Client: My target is immunity protein 53 of a polymorphic toxin system, from Actinoplanes xinjiangensis.

Target sequence: MRYLIFFETPDGGWRVPRQTLMTRLSTDWPGATLVPAAEMGVTRQRDVGWTYAEDGADIEGWSATDGSGISLEGDDDLTARFAAWYRSLVPDGITVRFSDEMYSFDVEVPAGASPGEVAELLRTS

Starting nanobody: DVQLVESGGGLVQPGGSLRLSCAASESISLFMAMAWYRQGPGEQRELVAVINFDDITHYADSVKGRFTISRDNAKNMVYLLMSNLRPEDTAVYYCNRIGGRPWGQGTQVTVSS

Folding the sequences together gives this model.
């Protein structure tokens, strides 16, 4: 199942800077591996791609080019941890949504939400 | 607020085709997903098709295989190609980003012999 975590701001509003995402991936997720640009396909809406593996679980992530969200596909616990992590990159006053790719599951991630709280959102939805 | 202008609707016979267009007042590349919805007489607005930021698409079962959502970020346009239209496809069609407000005026599609 593929999940999305994202936010909206007015045109010209705040976005996650590409360099912030890259720096935080390297510092907060040692061992994450960047996906080369040649593997991104023909679409130009994906920007930063990565994989991460831990204890037999894995996950793939992709950022949107404009810095308004990421997609996550892989282990559910890793999904919750990356979603909570991404929430922490976004200012507290901005509403952040967490949904599946068909938008049938669609919840708000509160500022300061722990990985456990996000995992509970996944399990109960 | 994002302004949305839908066009391309009309009266068509069963089995016919139409292409709907949607112009947005802000860059659609700013949104994680764009969608088409429809609302028939006395019905709630229902999701018809979604295109995610990376061009992965999803469709309601009732239109799968007959409708195609697409977008052109450079022109700031979203499209819905409708084929093999049926009387039950009669509705006002709306585009929006997922979770978005306000709605546009929509474009009426009427499938009738």
């Amino acid at each position: 199942m593929r999940y999305l975590i994202f936010f909206e701001t007015p045109d010209g509003g705040w976005r996650v800077p590409r360099q912030t995402l890259m720096t935080r991936l390297s510092t907060d997720w040692p061992g994450a591996t960047l996906v080369p640009a040649a593997e991104m396909g023909v679409t130009r809406q994906r920007d930063v791609g990565w994989t991460y593996a831990e204890d037999g679980a894995d996950i793939e992530g992709w950022s949107a080019t404009d810095g308004s969200g990421i997609s996550l596909e892989g282990d559910d616990d890793l999904t919750a941890r990356f979603a909570a992590w991404y929430r922490s990159l976004v200012p507290d006053g901005i509403t952040v949504r967490f949904s599946d790719e068909m938008y049938s599951f669609d919840v708000e991630v509160p500022a300061g939400a722990s990985p456990g709280e996000v995992a509970e959102l996944l399990r109960t939805s | 607020d994002v302004q949305l202008v839908e066009s391309g609707g009309g009266l068509v016979q069963p089995g016919g085709s139409l292409r709907l267009s949607c112009a947005a007042s802000e860059s659609i590349s700013l949104f994680m997903a764009m969608a088409w919805y429809r609302q028939g007489p006395g019905e709630q607005r229902e999701l018809v098709a979604v295109i995610n930021f990376d061009d992965i698409t999803h469709y309601a079962d009732s239109v799968k295989g007959r409708f195609t959502i697409s977008r052109d970020n450079a022109k700031n346009m979203v499209y819905l190609l409708m084929s093999n239209l049926r009387p039950e496809d009669t509705a006002v069609y709306y585009c929006n980003r997922i979770g978005g407000r306000p709605w546009g005026q929509g474009t009426q599609v009427t499938v009738s012999s």

How does the nanobody sit?

Consultant: All structures and binding changes here are computed predictions, not observations. Numbering runs sequentially along each chain, not by an antibody scheme.

In CDR1, Met32 lies against the target's Leu4, Phe6 and Gly69. In CDR2, Phe53 rests on target Gln45, Arg46, Ala64 and Ser71, while Asp54 forms salt bridges with target Arg2 and Arg46. Arg97 in CDR3 pairs with target Glu8. The binder's Ala33, Val50, Asn52 and Ile98 gather around target Tyr103.

Client: Each round is compared with the best design so far, the parent sequence. What do p.Ala35Pro in CDR1 and p.Ile98Gly in CDR3 do?

Consultant: They give a predicted gain and enter the parent sequence. Pro35 meets target Tyr103, where alanine had no steady contact, while Gly98 largely lets go of that ring. Binder Ala33 and Tyr37 gain hydrogen bonds to target Tyr103 and Met102, though other contacts there disappear. The tyrosine may be better seated, but neither swap can take the credit alone.

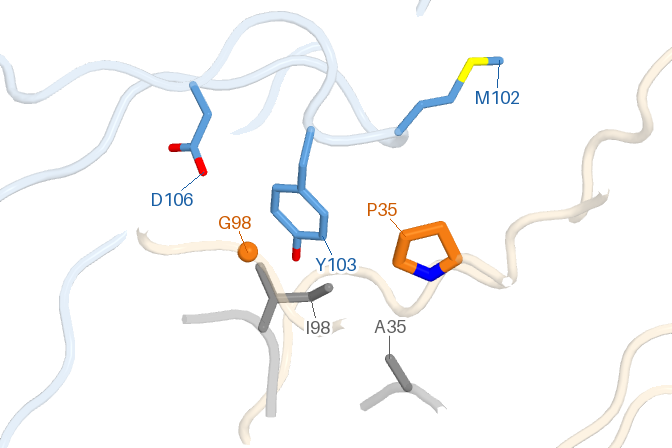
p.Ala35Pro and p.Ile98Gly, old side chains gray and new ones orange, with target Met102, Tyr103 and Asp106 in blue. In every panel, a dashed line is a polar contact in that particular model; some don't hold up in repeat predictions, and the text doesn't count them.

Client: And p.Asn52Arg in CDR2 with p.Gly98Trp?

Consultant: That is a large predicted loss, with no reliable pose. Asn52 hydrogen-bonds to target Arg2 and Glu101, so arginine might be repelled by the former. Tryptophan could also crowd the space near target Tyr103.

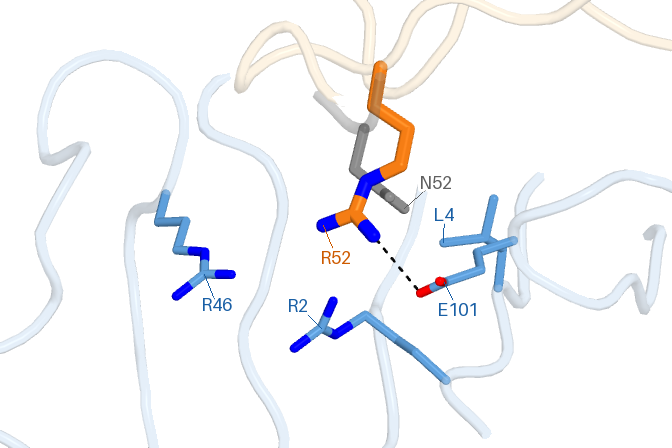
p.Asn52Arg with target Arg2, Leu4, Arg46 and Glu101.

Client: What about p.Asp54His by itself?

Consultant: It scores far below the parent sequence, and the binder cannot be placed confidently. Histidine lacks the negative charge that pairs with target Arg2 and Arg46, which suggests those salt bridges anchor CDR2.

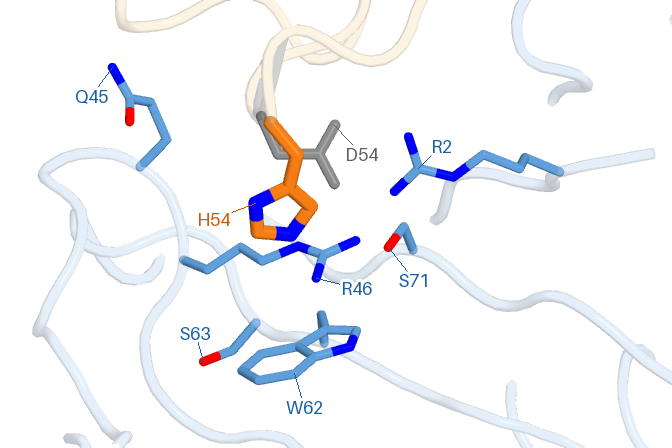
p.Asp54His laid onto the earlier design's pose, with target Arg2, Gln45 and Arg46.

Client: Next, p.Pro35Ala with p.Asn52Ile?

Consultant: The pair is computed to be strongly unfavorable. Ala35 still touches target Tyr103, but binder Tyr37 loses its hydrogen bond to the target's Met102 backbone. Ile52 trades asparagine's hydrogen bonds for contact with target Leu4 and Glu101. Either swap could be responsible.

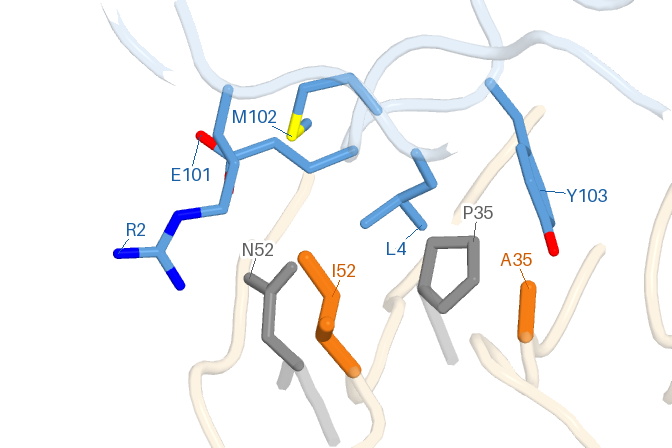
p.Asn52Ile and p.Pro35Ala with target Arg2, Leu4, Glu101 and Tyr103.

Client: How do p.Asp54Glu and p.His58Arg, both in CDR2, fare?

Consultant: They are inferior by the score. Glu54 keeps the salt bridges and adds a hydrogen bond to target Ser71. Arg58 replaces histidine's hydrogen bond to target Glu101 with a salt bridge. These contacts look attractive and don't explain the loss, though longer side chains can cost more to hold still.

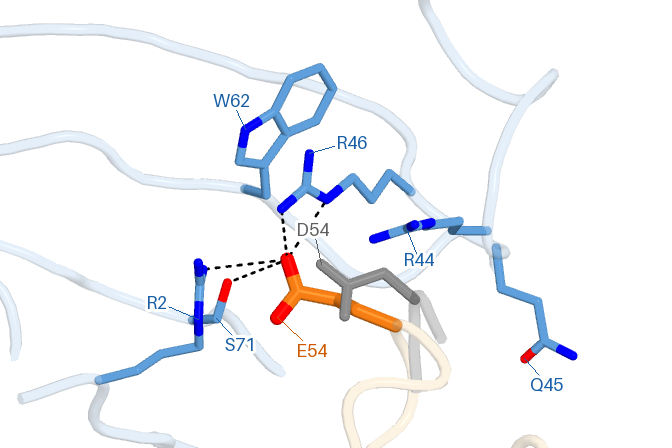
p.Asp54Glu with target Arg2, Arg46 and Ser71.

Client: And p.Phe53Ala with p.Ile56His, also in CDR2?

Consultant: They are predicted to diminish binding sharply. Ala53 gives up the ring's packing on target Gln45, Ala64 and Ser71, making only a backbone hydrogen bond to Gln45. Position 56 stays marginal. The pose shifts and binder Met32 leaves target Leu4 and Ile70, so the ring may help position its neighbors.

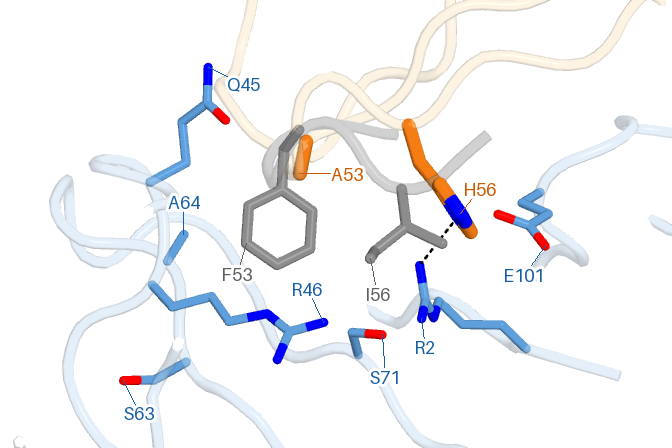
p.Phe53Ala and p.Ile56His with target Arg2, Gln45, Ala64 and Ser71.

Client: What of p.Phe53Met with p.Gly99Leu in CDR3?

Consultant: A large predicted loss follows, without a dependable pose. Flexible methionine may not replace a flat ring. Leucine might also disturb the backbone through which Gly99 hydrogen-bonds to target Asp106.

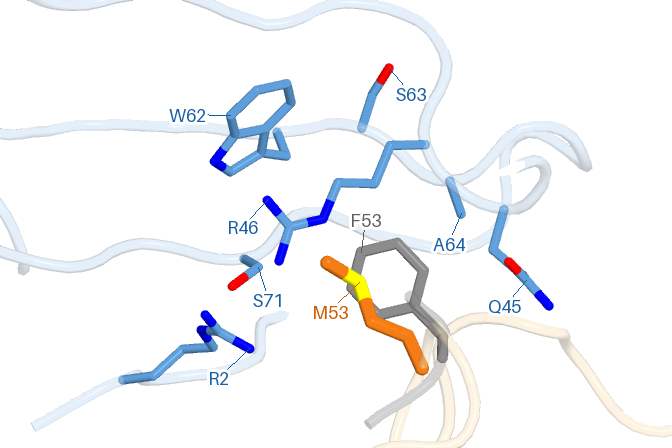
p.Phe53Met with target Gln45, Arg46, Ala64 and Ser71.

Client: Then p.Asp54Asn with p.Ile56Ser?

Consultant: This scores far below the parent sequence, and the pose is uncertain. Ile56 only grazes the target, so suspicion falls on Asn54, which has aspartate's shape but no charge to offer target Arg2 and Arg46.

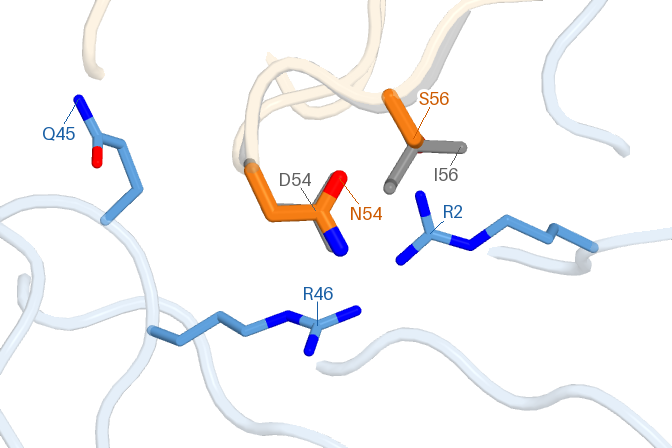
p.Asp54Asn and p.Ile56Ser laid onto the earlier design's pose, with target Arg2, Gln45 and Arg46.

Client: How about p.Phe53Thr with p.Asp54Gln?

Consultant: They are computed to be highly unfavorable, and no trustworthy pose emerges. CDR2 surrenders both the ring beside target Ala64 and the charge facing the target's arginines, so their separate costs are unknown.

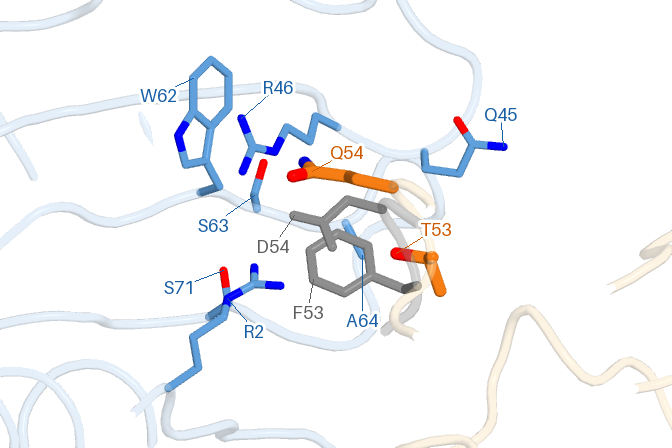
p.Phe53Thr and p.Asp54Gln laid onto the earlier design's pose, with target Arg2, Arg46, Ala64 and Ser71.

Client: And p.Asn52Val with p.Arg97Lys in CDR3?

Consultant: The pair is superior by the score and joins the parent sequence. Val52 rests against target Glu101 and drops asparagine's hydrogen bonds, so those appear dispensable. Lys97 keeps arginine's salt bridge to target Glu8 and backbone hydrogen bond to target Tyr103. The contacts offer no clear cause for the gain.

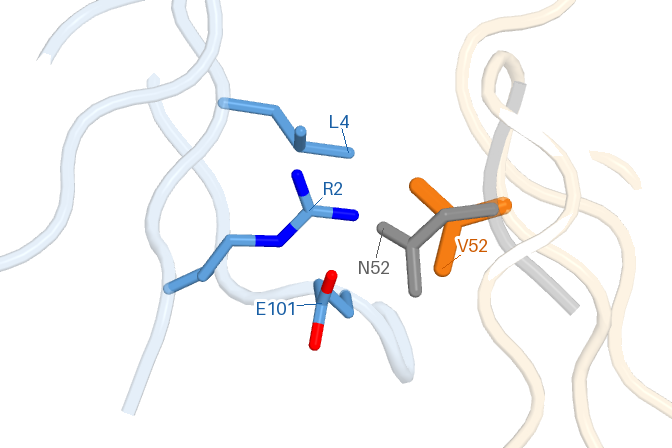
p.Asn52Val with target Arg2, Leu4 and Glu101.

Client: What happens with p.Lys97Arg and p.Gly98Ala?

Consultant: They score about level with the parent sequence, which stays. Arg97 holds the salt bridge to target Glu8, and Ala98 gains contact with target Tyr103. However, the hydrogen bonds from binder positions 97 and 37 to target Tyr103 and Met102 go. Either positive side chain seems workable at 97.

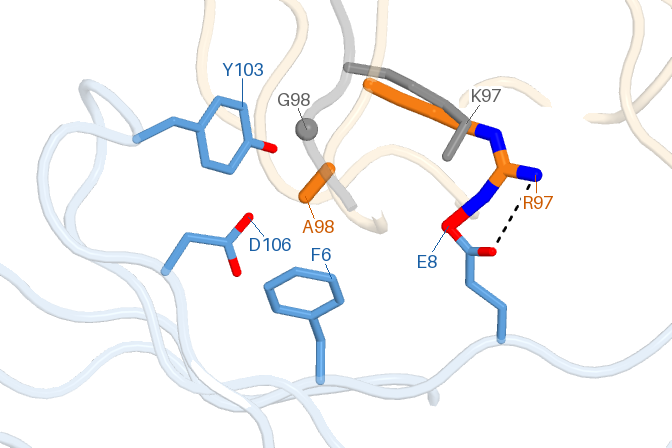
p.Lys97Arg and p.Gly98Ala with target Glu8, Tyr103 and Asp106.

Client: And p.Phe53Trp with p.Ile56Leu?

Consultant: That round brings a predicted loss. Trp53 keeps phenylalanine's contacts and also reaches target Arg46, Trp62 and Ser63, while Leu56 stays peripheral. Binder Met32 loses target Ala64, so the larger ring may be displacing a neighbor.

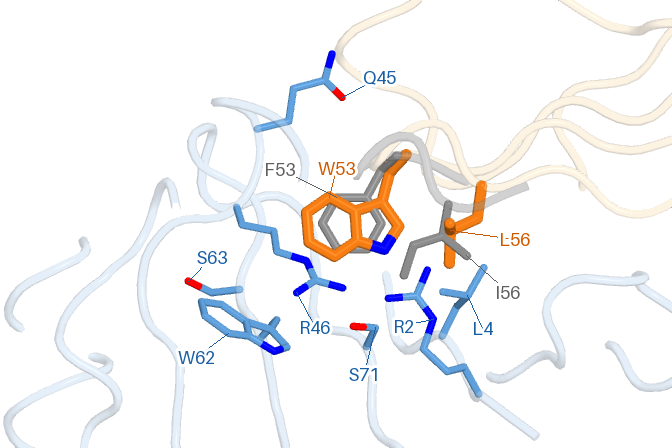
p.Phe53Trp and p.Ile56Leu with target Arg2, Arg46, Trp62 and Ser63.

Client: What about p.Asp54Glu with p.Gly98Ile?

Consultant: They are far inferior by the score, with no convincing pose. Glu54 has reached the target's arginines before, and Ile98 sat against target Tyr103 at the start, so neither is impossible. Isoleucine might compete with binder Pro35 for that tyrosine, but this is conjecture.

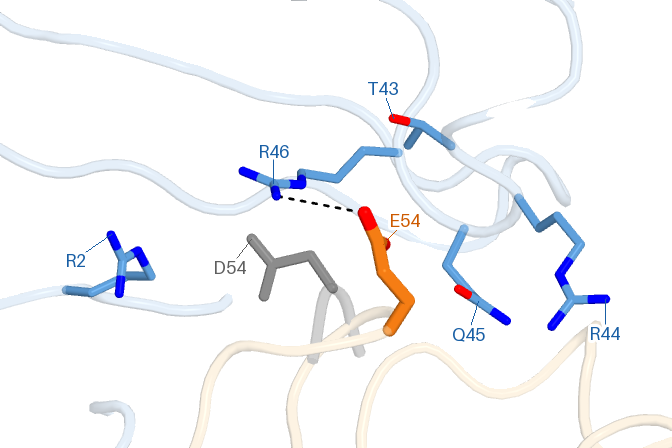
p.Asp54Glu with target Arg2, Gln45 and Arg46.

Client: How does p.Ala33Leu in CDR1 do alone?

Consultant: It is predicted to boost binding greatly and is carried forward. Alanine touches target Tyr103 and hydrogen-bonds to it through the backbone. Leucine loses that bond but spans Tyr103 and target Leu4. Binder Val52 and Phe53 now meet Leu4 too, and Ser29 hydrogen-bonds to target Asp66. Leucine probably fills a hydrophobic gap, outweighing contacts lost at target Glu101 and Met102.

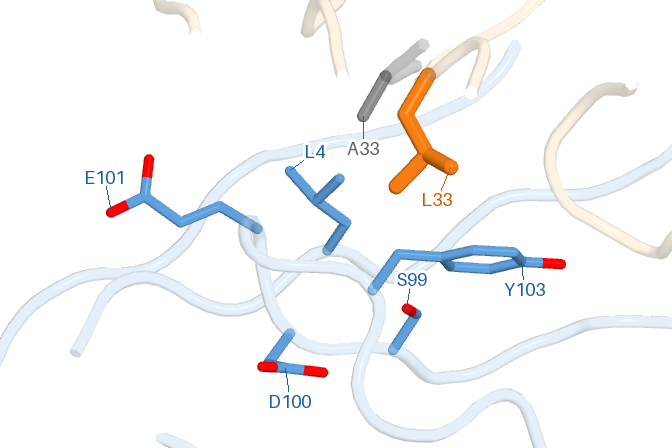
p.Ala33Leu with target Leu4, Glu101 and Tyr103.

Client: And p.Ser29His with p.Met32Leu, both in CDR1?

Consultant: The result is a large predicted loss. His29 preserves the hydrogen bond to target Asp66. Leu32 keeps target Phe6 and Gly69 and adds Ser68, but loses Leu4, Ala64 and Ile70. Binder Leu30 and Gly99 also lose backbone hydrogen bonds. Methionine's unbranched reach may suit this surface, though histidine could share the blame.

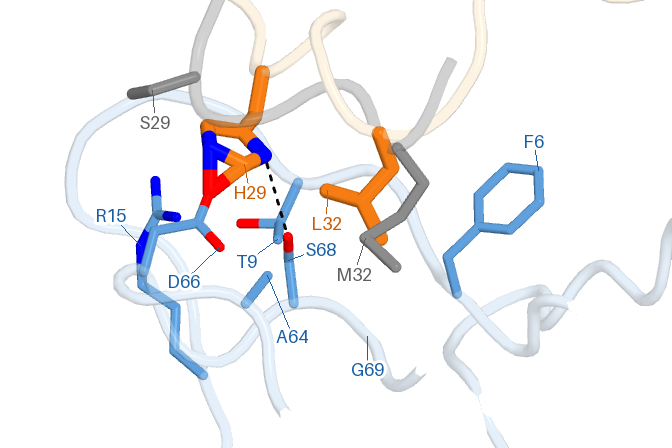
p.Met32Leu and p.Ser29His with target Phe6, Ala64, Asp66 and Gly69.

Client: What does p.Gly98Tyr do?

Consultant: It scores below the parent sequence. Where glycine hardly touches anything, tyrosine lies against the target's Phe6 and Arg97. Yet binder Ser29 loses its hydrogen bond to target Asp66, and Asp54 its packing on target Arg46. Bulk here may nudge the other loops out of place.

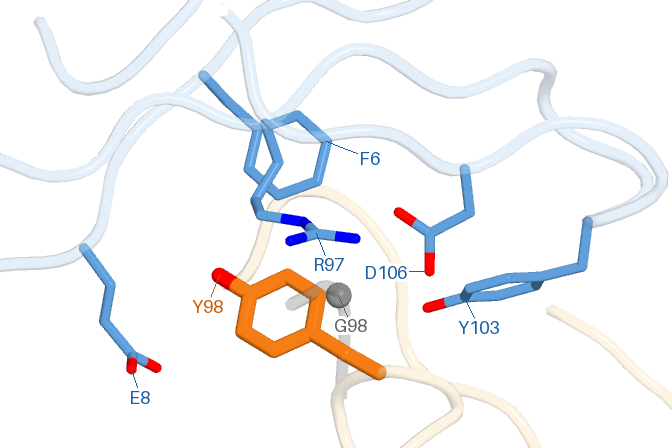
p.Gly98Tyr, with the old binder laid onto the new pose, near target Phe6, Arg97 and Tyr103.

Client: Next, p.Val50Ile and p.Phe53Thr in CDR2?

Consultant: They are computed to be unfavorable. Ile50 reaches target Met102 and Tyr103, which valine only brushes. Thr53 touches target Trp62 but abandons Leu4, Gln45, Arg46, Ala64 and Ser71. The missing ring is the likelier cause.

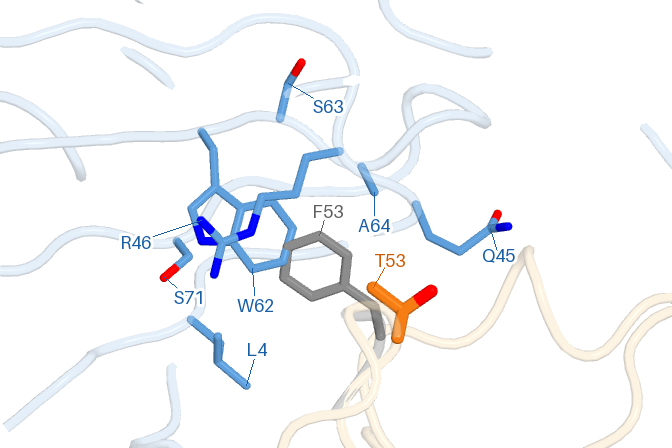
p.Phe53Thr with target Leu4, Gln45, Trp62 and Ala64.

Client: And p.Ser27His in CDR1 with p.Asp54Ser?

Consultant: Together they are predicted to diminish binding steeply. Ser27 has no steady contact, and histidine merely skims target Asp11. Ser54 still touches target Arg46, but the salt bridges to it and Arg2 vanish, again pointing to charge.

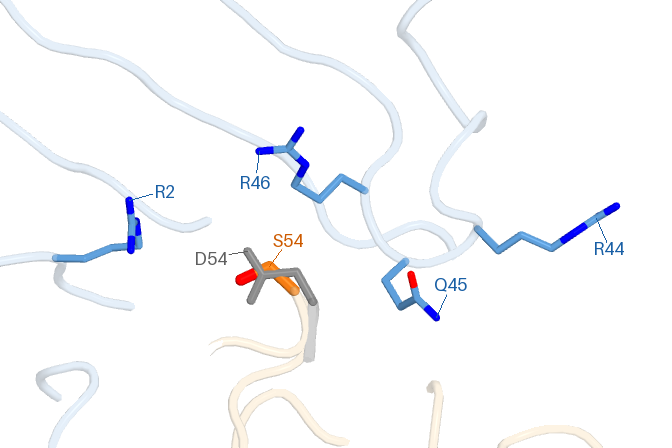
p.Asp54Ser with target Arg2, Gln45 and Arg46.

Client: What about p.Leu30Arg in CDR1?

Consultant: Predicted binding is essentially unchanged, so the leucine stays. Arginine keeps the backbone hydrogen bond to target Ser68 and trades packing on Asp66 for a salt bridge to Asp11 and a hydrogen bond to Thr9's backbone. It also approaches the positive target Arg15, and binder Ser29 loses its hydrogen bond, so the effects may cancel.

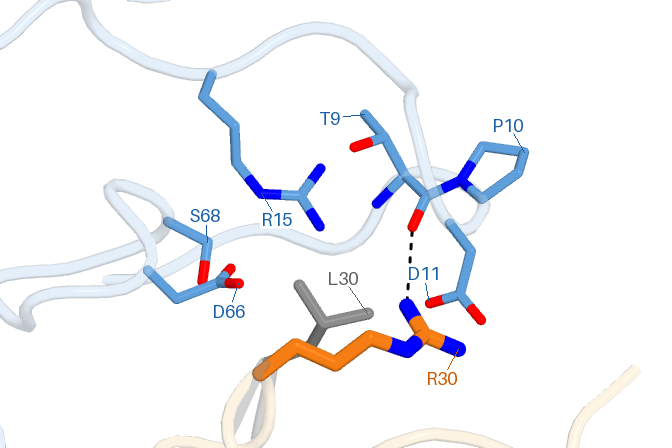
p.Leu30Arg with target Thr9, Asp11, Arg15 and Asp66.

Client: Which design comes out best?

Consultant: The one carrying p.Ala33Leu, p.Ala35Pro, p.Asn52Val, p.Arg97Lys and p.Ile98Gly. It scores far above the start, and its interface is predicted with confidence.

Final sequence: DVQLVESGGGLVQPGGSLRLSCAASESISLFMLMPWYRQGPGEQRELVAVIVFDDITHYADSVKGRFTISRDNAKNMVYLLMSNLRPEDTAVYYCNKGGGRPWGQGTQVTVSS

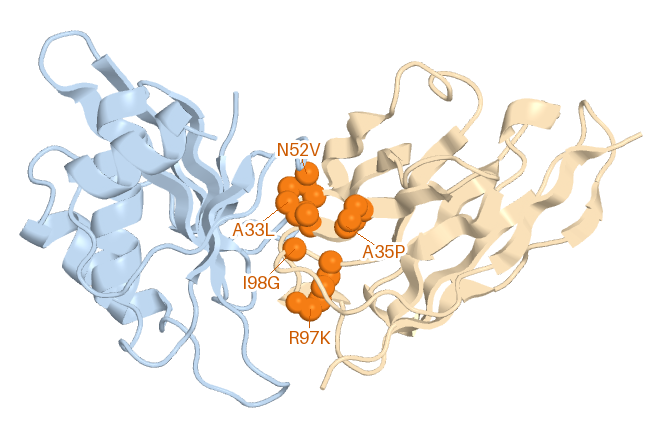
The whole final complex, target pale blue and binder pale orange, with side chains that differ from the start as orange spheres.

Client: So what does this target want from a binder?

Consultant: The predictions favor a hydrophobic center flanked by matched charges. Leucine at binder position 33, linking target Leu4 and Tyr103, is the clearest single gain. Around it, they favor Met32 across target Leu4, Phe6 and Ala64, Pro35 against target Tyr103, and Val52 and Phe53 beside target Leu4, although swaps at those positions always come in pairs.

At the edges, they favor aspartate at binder position 54, facing target Arg2 and Arg46, and lysine or arginine at 97, facing target Glu8. Binder position 98 does best small, and 30 accepts leucine or arginine.

They argue against removing the charge at 54, replacing the ring at 53 or adding bulk at 98. Extra contacts alone are a poor guide, since larger side chains often touch more of this target and still score lower.